# Changing an antibody Fv against a RelE/ParE family toxin

The target was a type II toxin-antitoxin system RelE/ParE family toxin from Candidatus Aeolococcaceae.

Target sequence: MRLLWSERALVDLGRAAEWSISQAEAVVNAMTWMAETGFSLGRHVAGAEDLYWPAPPLGVFYRVESETMHVLRVIDVRRRREPW

Starting Fv, numbered sequentially along each chain: VH: EVQLQESGPGLVKPSQSLSLTCTVTGYSITGEGEWNWLRQLPGNKLEWMGYILSDGSAYYNPSLKRRISITRDTSKNQFFLQLNSVTTEDTATYYCARFNVIHPEEGSYWGQGTSVTVSS VL: DIQMTQTTSSLSASLGDRVTISCRASQDIFNNLNWYQQKPDGTVKLLIYYASTLQSGVPSRFSGSGSGTDYSLTISNLDQDDIATYFCQQSVTEPLTFGGGTKLEIK

A model of the two together, with the target as the first chain:
């Protein structure tokens, strides 16, 4: 399965790496593993098309379409909304 | 505090439908989280049946195939289980529960459970 | 589906003991593992989430450990209130799945 990161997900990942490179790497490794093995292990959350992968303190929103895994967001679950 | 309470008939005949209600107090079912139905079969076997999400979409255990439906009434703050074409293998204690996969620190809230027997 | 296995179905111990309950997943679940306590009256309580994080209000004598496919719940200084059945549950993918449970008795 191909792994693609949205522009927003890359920004999210960069922001996570500013405070923890190792947790940002853990997200990349998990998503890479799922794409390489073909196992989508996420759960549905509100919004029927999106899957959620918990990697505390990060969470990953993604979608699987046509043998491609699209990473949409990487959020910090300690933050209830985007910082300004 | 969030509280959940199951209600419904305790005895259902084979081939009929099982209908249960979960009444939720202390939190809106349109709030964040997953609103689950689970059951405990003989031998302590816990089975996740499915959940309804805050936007009203529902997802089910494939083992229940097309027999299951989970719906809600947001004006009454209730969500419902319907299990069609029941057999004696559906005899169990049924639970409703709220989980939150995004914020698991909010806890897991279960109802007290309701016993349902499928028998002629 | 991810199978969750608790090979010990029942366990007997004395007050004050330390016990360890094991749980194995059929594949890596990346620490997405919950531990639940079910009391004899049927009430269910979350003890531990994300393999090792103690839920608020749970005594610190409960702890969780493990990674990959192998996880454990440890209960130290056993007390009468710990008479229950303990279940592991993977929270990573649908369908959510539970171990077969381990019933703890105090002798």

Nothing was measured at the bench; every structure and binding outcome here is a model's prediction.

## Design 1: heavy L53P/D55S

Let's talk about heavy L53P/D55S. Heavy Leu53 lay against target His44 and Val45, and heavy Asp55 hydrogen-bonded to the target's Gly47 backbone. Predicted binding hardly changed, so the start remained the working design. Proline kept only the Val45 contact, while serine bonded to the target's Ala46 backbone, apparently an even trade.

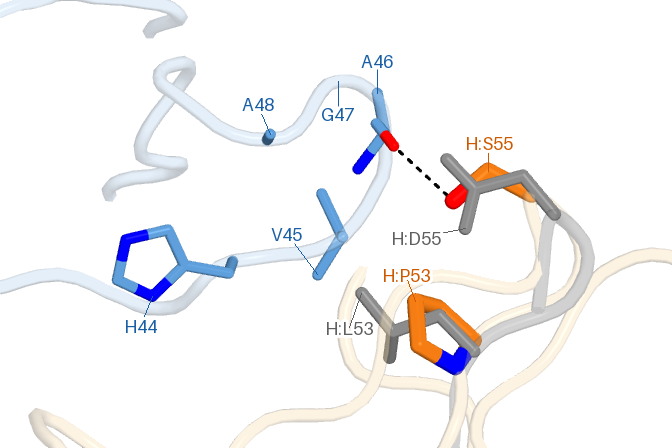
Heavy L53P/D55S, old side chains gray and new ones orange, with target His44 through Ala48 in blue. Throughout, dashed lines are the polar contacts of just the one model drawn; the description keeps to bonds found in a majority of the models.

## Design 2: heavy Y51W/H103W

Heavy Tyr51 hydrogen-bonded to the target's His44 backbone, and heavy His103 touched target Val77. With tryptophan at both, the binder was expected to bind less avidly than the working design. Heavy Trp103 added target Ile75, Arg79 and Arg80. Heavy Trp51, however, lost the hydrogen bond and leaned on target Arg43, perhaps explaining why that arginine's salt bridge to heavy Glu34 broke.

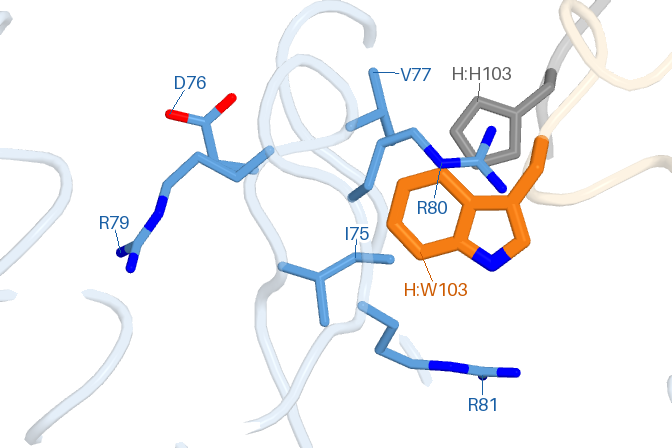
Heavy H103W with target Ile75, Val77, Arg79 and Arg80.

## Design 3: heavy V101D/I102L

Heavy Val101 rested on target Arg43 and Tyr52, and heavy Ile102 on target Val45 and Tyr52. The computed call was greatly weakened binding. Aspartate gained a salt bridge to Arg43, while leucine lost Val45. Burying a carboxylate may have cost more than the bridge repaid, though either change could be responsible.

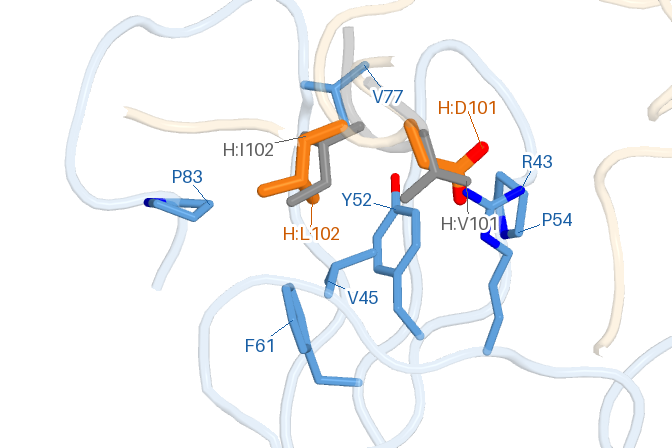
Heavy V101D/I102L with target Arg43, Val45 and Tyr52.

## Design 4: heavy L53N, light L96Y

Heavy Leu53 contacted target His44 and Val45; light Leu96 contacted target Arg43. So here was the deal with this variant: it was predicted to bind worse. Asparagine touched only target Ala46. Tyrosine stayed against Arg43, but the heavy Glu34 salt bridge disappeared, possibly through crowding.

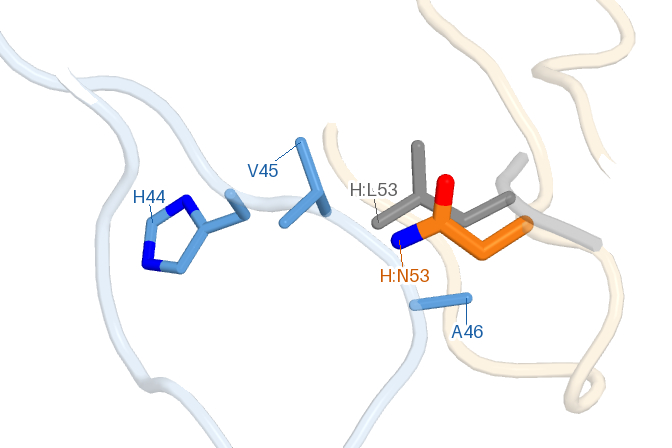
Heavy L53N with target His44, Val45 and Ala46.

## Design 5: heavy Y51W, light N32S

Take heavy Y51W with light N32S. The tyrosine had bonded to the target's His44 backbone, and the asparagine had sat against target Pro54. The pair badly hurt predicted binding. Tryptophan again traded the hydrogen bond for contact with target Arg43, and the shorter serine scarcely reached Pro54. Both losses plausibly contributed.

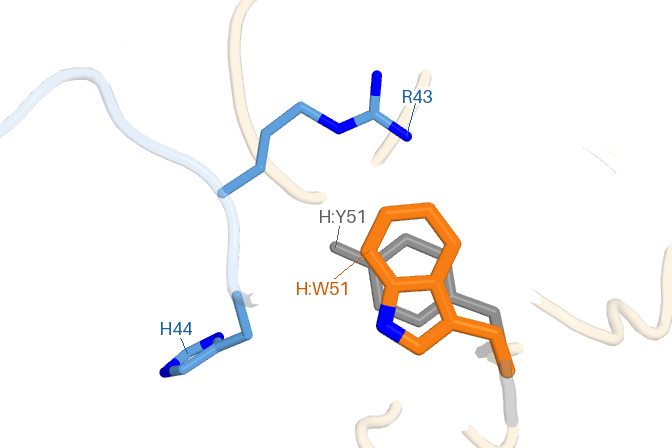
Heavy Y51W with target Arg43 and His44.

## Design 6: heavy V101H/H103G

Heavy Val101 met target Arg43 and Tyr52, and heavy His103 met target Val77. This binder was expected to bind far less avidly than the working design. The new histidine bonded to the target's His44 backbone in place of heavy Tyr51 and left Tyr52, while glycine nearly abandoned Val77. Lost nonpolar packing was a likely cause.

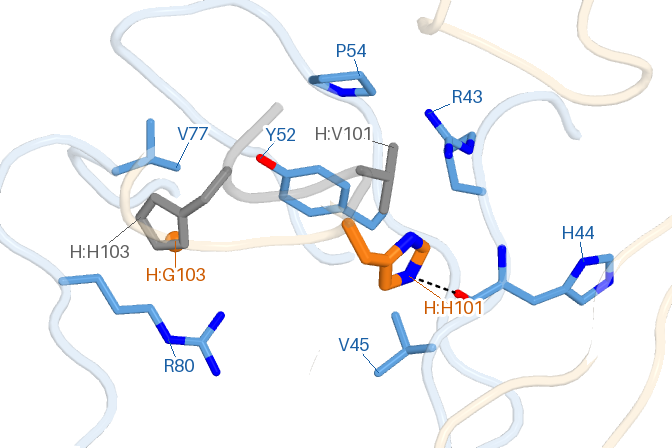
Heavy V101H/H103G with target Arg43, His44, Tyr52 and Val77.

## Design 7: heavy I102P, light Y50R

Heavy Ile102 covered target Val45 and Tyr52, and light Tyr50 covered target Pro56. The modelled verdict was much weaker binding. Proline lost Val45 and may have constrained the loop. Arginine still reached Pro56, but was perhaps a poor substitute for a ring on this arginine-rich surface.

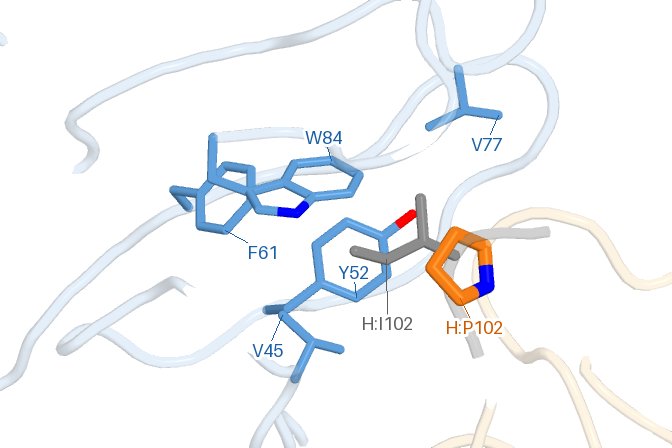
Heavy I102P with target Val45, Tyr52 and Val77.

## Design 8: heavy L53Y, light E94R

Heavy Leu53 touched target His44 and Val45. Light Glu94 lay against target Arg43 and hydrogen-bonded to both the backbone and side chain of His44. The upshot was far worse predicted binding. No reliable pose emerged, so new contacts could not be read. Putting a positive charge beside Arg43 while removing hydrogen-bond acceptors was a plausible cause.

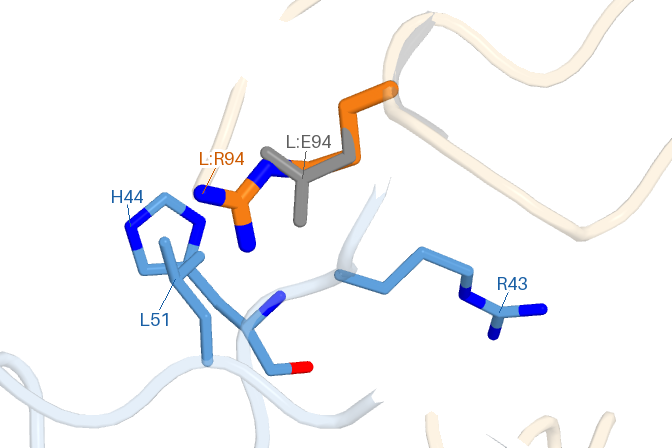
Light E94R, overlaid on the earlier design's pose, with target Arg43, His44 and Leu51.

## Design 9: heavy L53Y, light L96E

Consider heavy L53Y with light L96E. The heavy leucine had touched target His44 and Val45, the light one target Arg43. These changes hurt predicted binding. Tyrosine reached only target Ala46. Glutamate formed a salt bridge with Arg43, but heavy Glu34 and light Ser91 lost their bonds to it, suggesting competition. Since L53Y allowed a pose here, E94R became the likelier culprit in design 8.

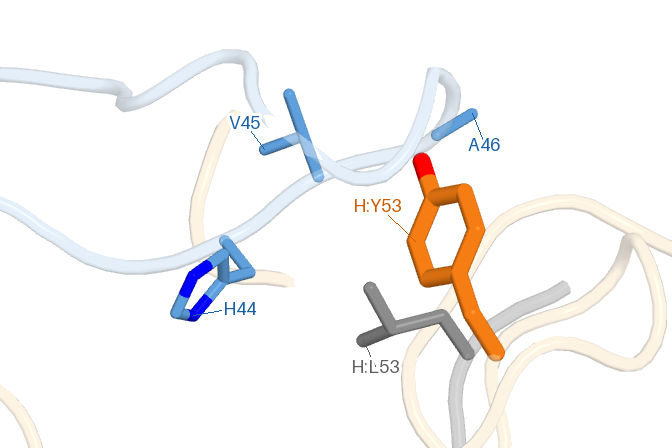
Heavy L53Y with target His44, Val45 and Ala46.

## Design 10: heavy S108A, light Q27V

Heavy Ser108 had no lasting target contact, and light Gln27 only grazed target Leu41. This binder was expected to bind more avidly, and it became the working design. Alanine stayed off the target, and valine just brushed target Phe39. Elsewhere, heavy Leu53 gained target Ala46 and light Phe30 gained target Ala30, while heavy Tyr51 lost its hydrogen bond. These contacts did not clearly explain the gain.

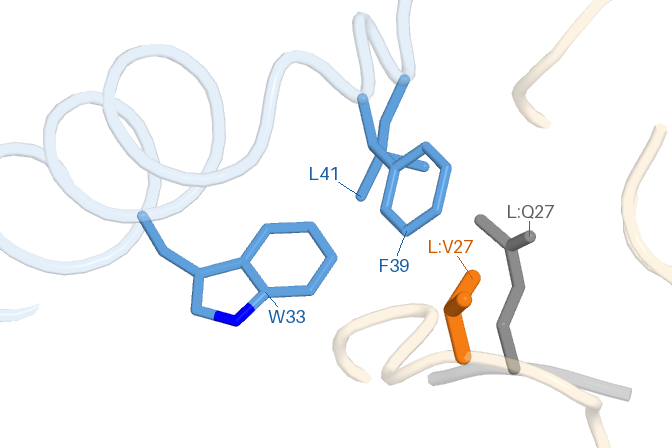
Light Q27V with target Trp33, Phe39 and Leu41.

## Design 11: heavy G31L, light S91G

Heavy Gly31 made no consistent contact, while light Ser91 bonded through its backbone to target Arg43. The computed call was improved binding, and both changes were carried forward. Leucine found no steady partner, and glycine kept the backbone bond. Arg43 gained packing from heavy Glu34 and a hydrogen bond from heavy Tyr51 but lost light Leu96. Removing the serine side chain may have let it resettle, although neither change was tested alone.

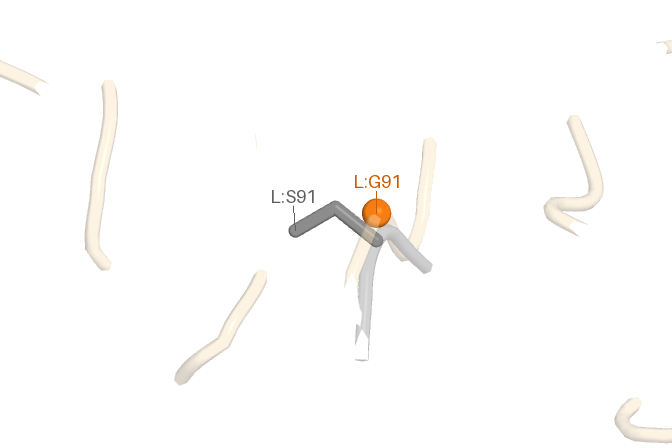
Light S91G, with no target residue near enough to draw.

## Design 12: heavy S57K, light D28P

Heavy Ser57 had no stable partner, and light Asp28 rested on target Trp33. Here was the deal: the variant was predicted to bind better, and it became the working design. Lysine formed a salt bridge with target Glu49, and proline offered Trp33 a nonpolar ring. Either could have helped, as could new contacts from heavy Glu32 to target Arg81 and the target's Glu82 backbone.

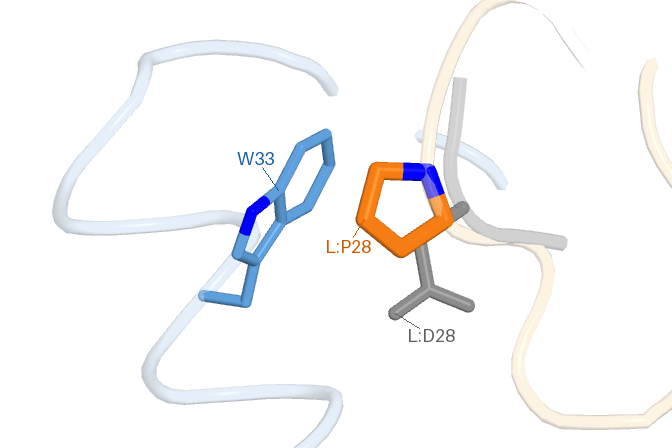
Light D28P with target Trp33.

## Design 13: light V27W/Y50L

On to light V27W/Y50L. Light Val27 by now touched target Trp33, and light Tyr50 still covered target Pro56. The pair sharply reduced predicted binding. Tryptophan added target Phe39 and leucine kept Pro56, while heavy Glu32 lost target Glu82. The contacts did not readily explain so large a drop.

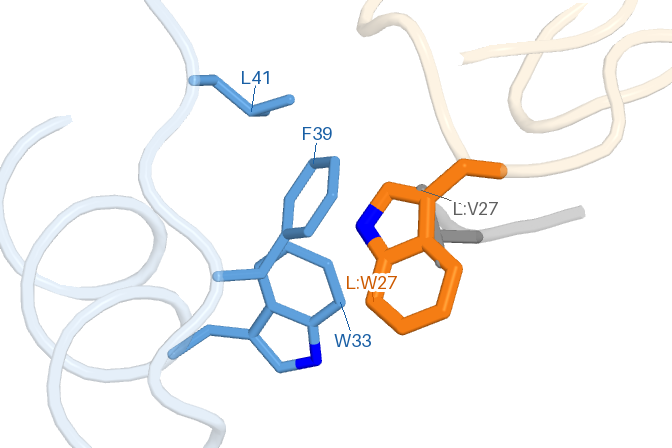
Light V27W with target Trp33, Phe39 and Leu41.

## Design 14: heavy E106S, light T93R

Heavy Glu106 formed a salt bridge with target Arg81, and light Thr93 touched target Leu41 and bonded to its backbone. This binder was expected to bind about as avidly as the working design, which stayed in place. Arginine kept Leu41, reached target Phe39 and bonded to the target's Ser40 backbone. Serine made no steady contact, and heavy Glu32 also lost its bridge to Arg81. Gains and losses may have cancelled.

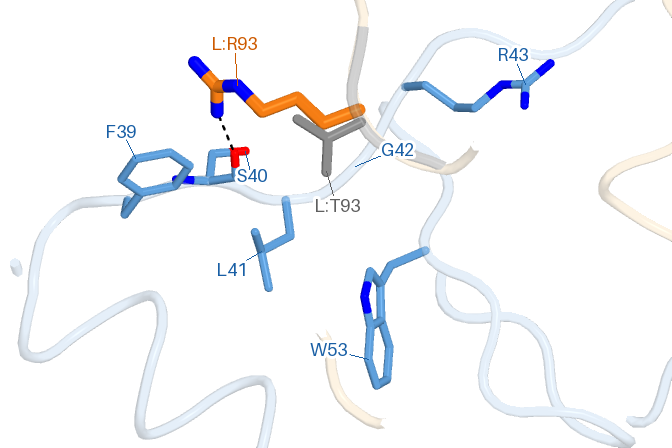
Light T93R with target Phe39, Ser40 and Leu41.

## Design 15: light F30Y/Y50W

Light Phe30 nestled among target Ala30, Trp33, Leu41 and Trp53, and light Tyr50 lay on target Pro56. The modelled call was greatly weakened binding. Tryptophan added target Val77, but light Tyr30 kept only Trp53, suggesting that its hydroxyl fitted that nonpolar patch poorly. Replacing light Tyr50 may also have mattered.

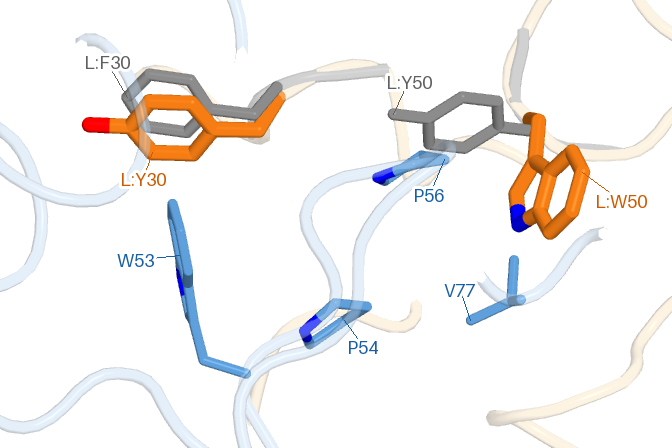
Light F30Y/Y50W, the old binder overlaid on the new pose, with target Trp53, Pro54, Pro56 and Val77.

## The resulting Fv and what the target wants

Design 12 was the best overall, predicted to bind far better than the start, with a confidently modelled interface. It carried heavy G31L/S57K/S108A and light Q27V/D28P/S91G.

Final sequence: VH: EVQLQESGPGLVKPSQSLSLTCTVTGYSITLEGEWNWLRQLPGNKLEWMGYILSDGKAYYNPSLKRRISITRDTSKNQFFLQLNSVTTEDTATYYCARFNVIHPEEGAYWGQGTSVTVSS VL: DIQMTQTTSSLSASLGDRVTISCRASVPIFNNLNWYQQKPDGTVKLLIYYASTLQSGVPSRFSGSGSGTDYSLTISNLDQDDIATYFCQQGVTEPLTFGGGTKLEIK

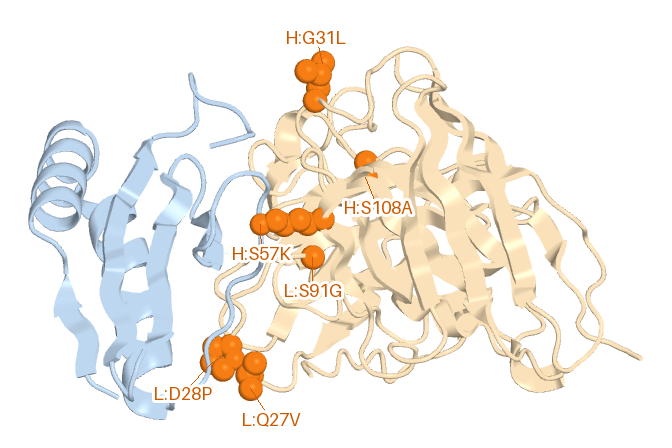
The final complex, target pale blue and binder pale orange, with side chains that differ from the start as orange spheres.

The predictions favored keeping the polar network around target Arg43 and His44: acids at heavy 34 and light 94, and tyrosine at heavy 51. They favored aliphatic side chains at heavy 53, 101 and 102 against target Val45, Tyr52 and Val77, with histidine at heavy 103. On the light chain they favored Val27, Pro28 and Phe30 around target Trp33, and Tyr50 on target Pro56. At the edges, heavy Lys57 paired with target Glu49, and heavy Glu32 and Glu106 with target Arg81.

The predictions argued against adding bulk or charge around target Arg43 and against disturbing the established nonpolar packing, even for an extra contact. Because changes came in pairs, these individual preferences remain inferences, but every predicted gain came from replacing side chains that had little or no contact with the target.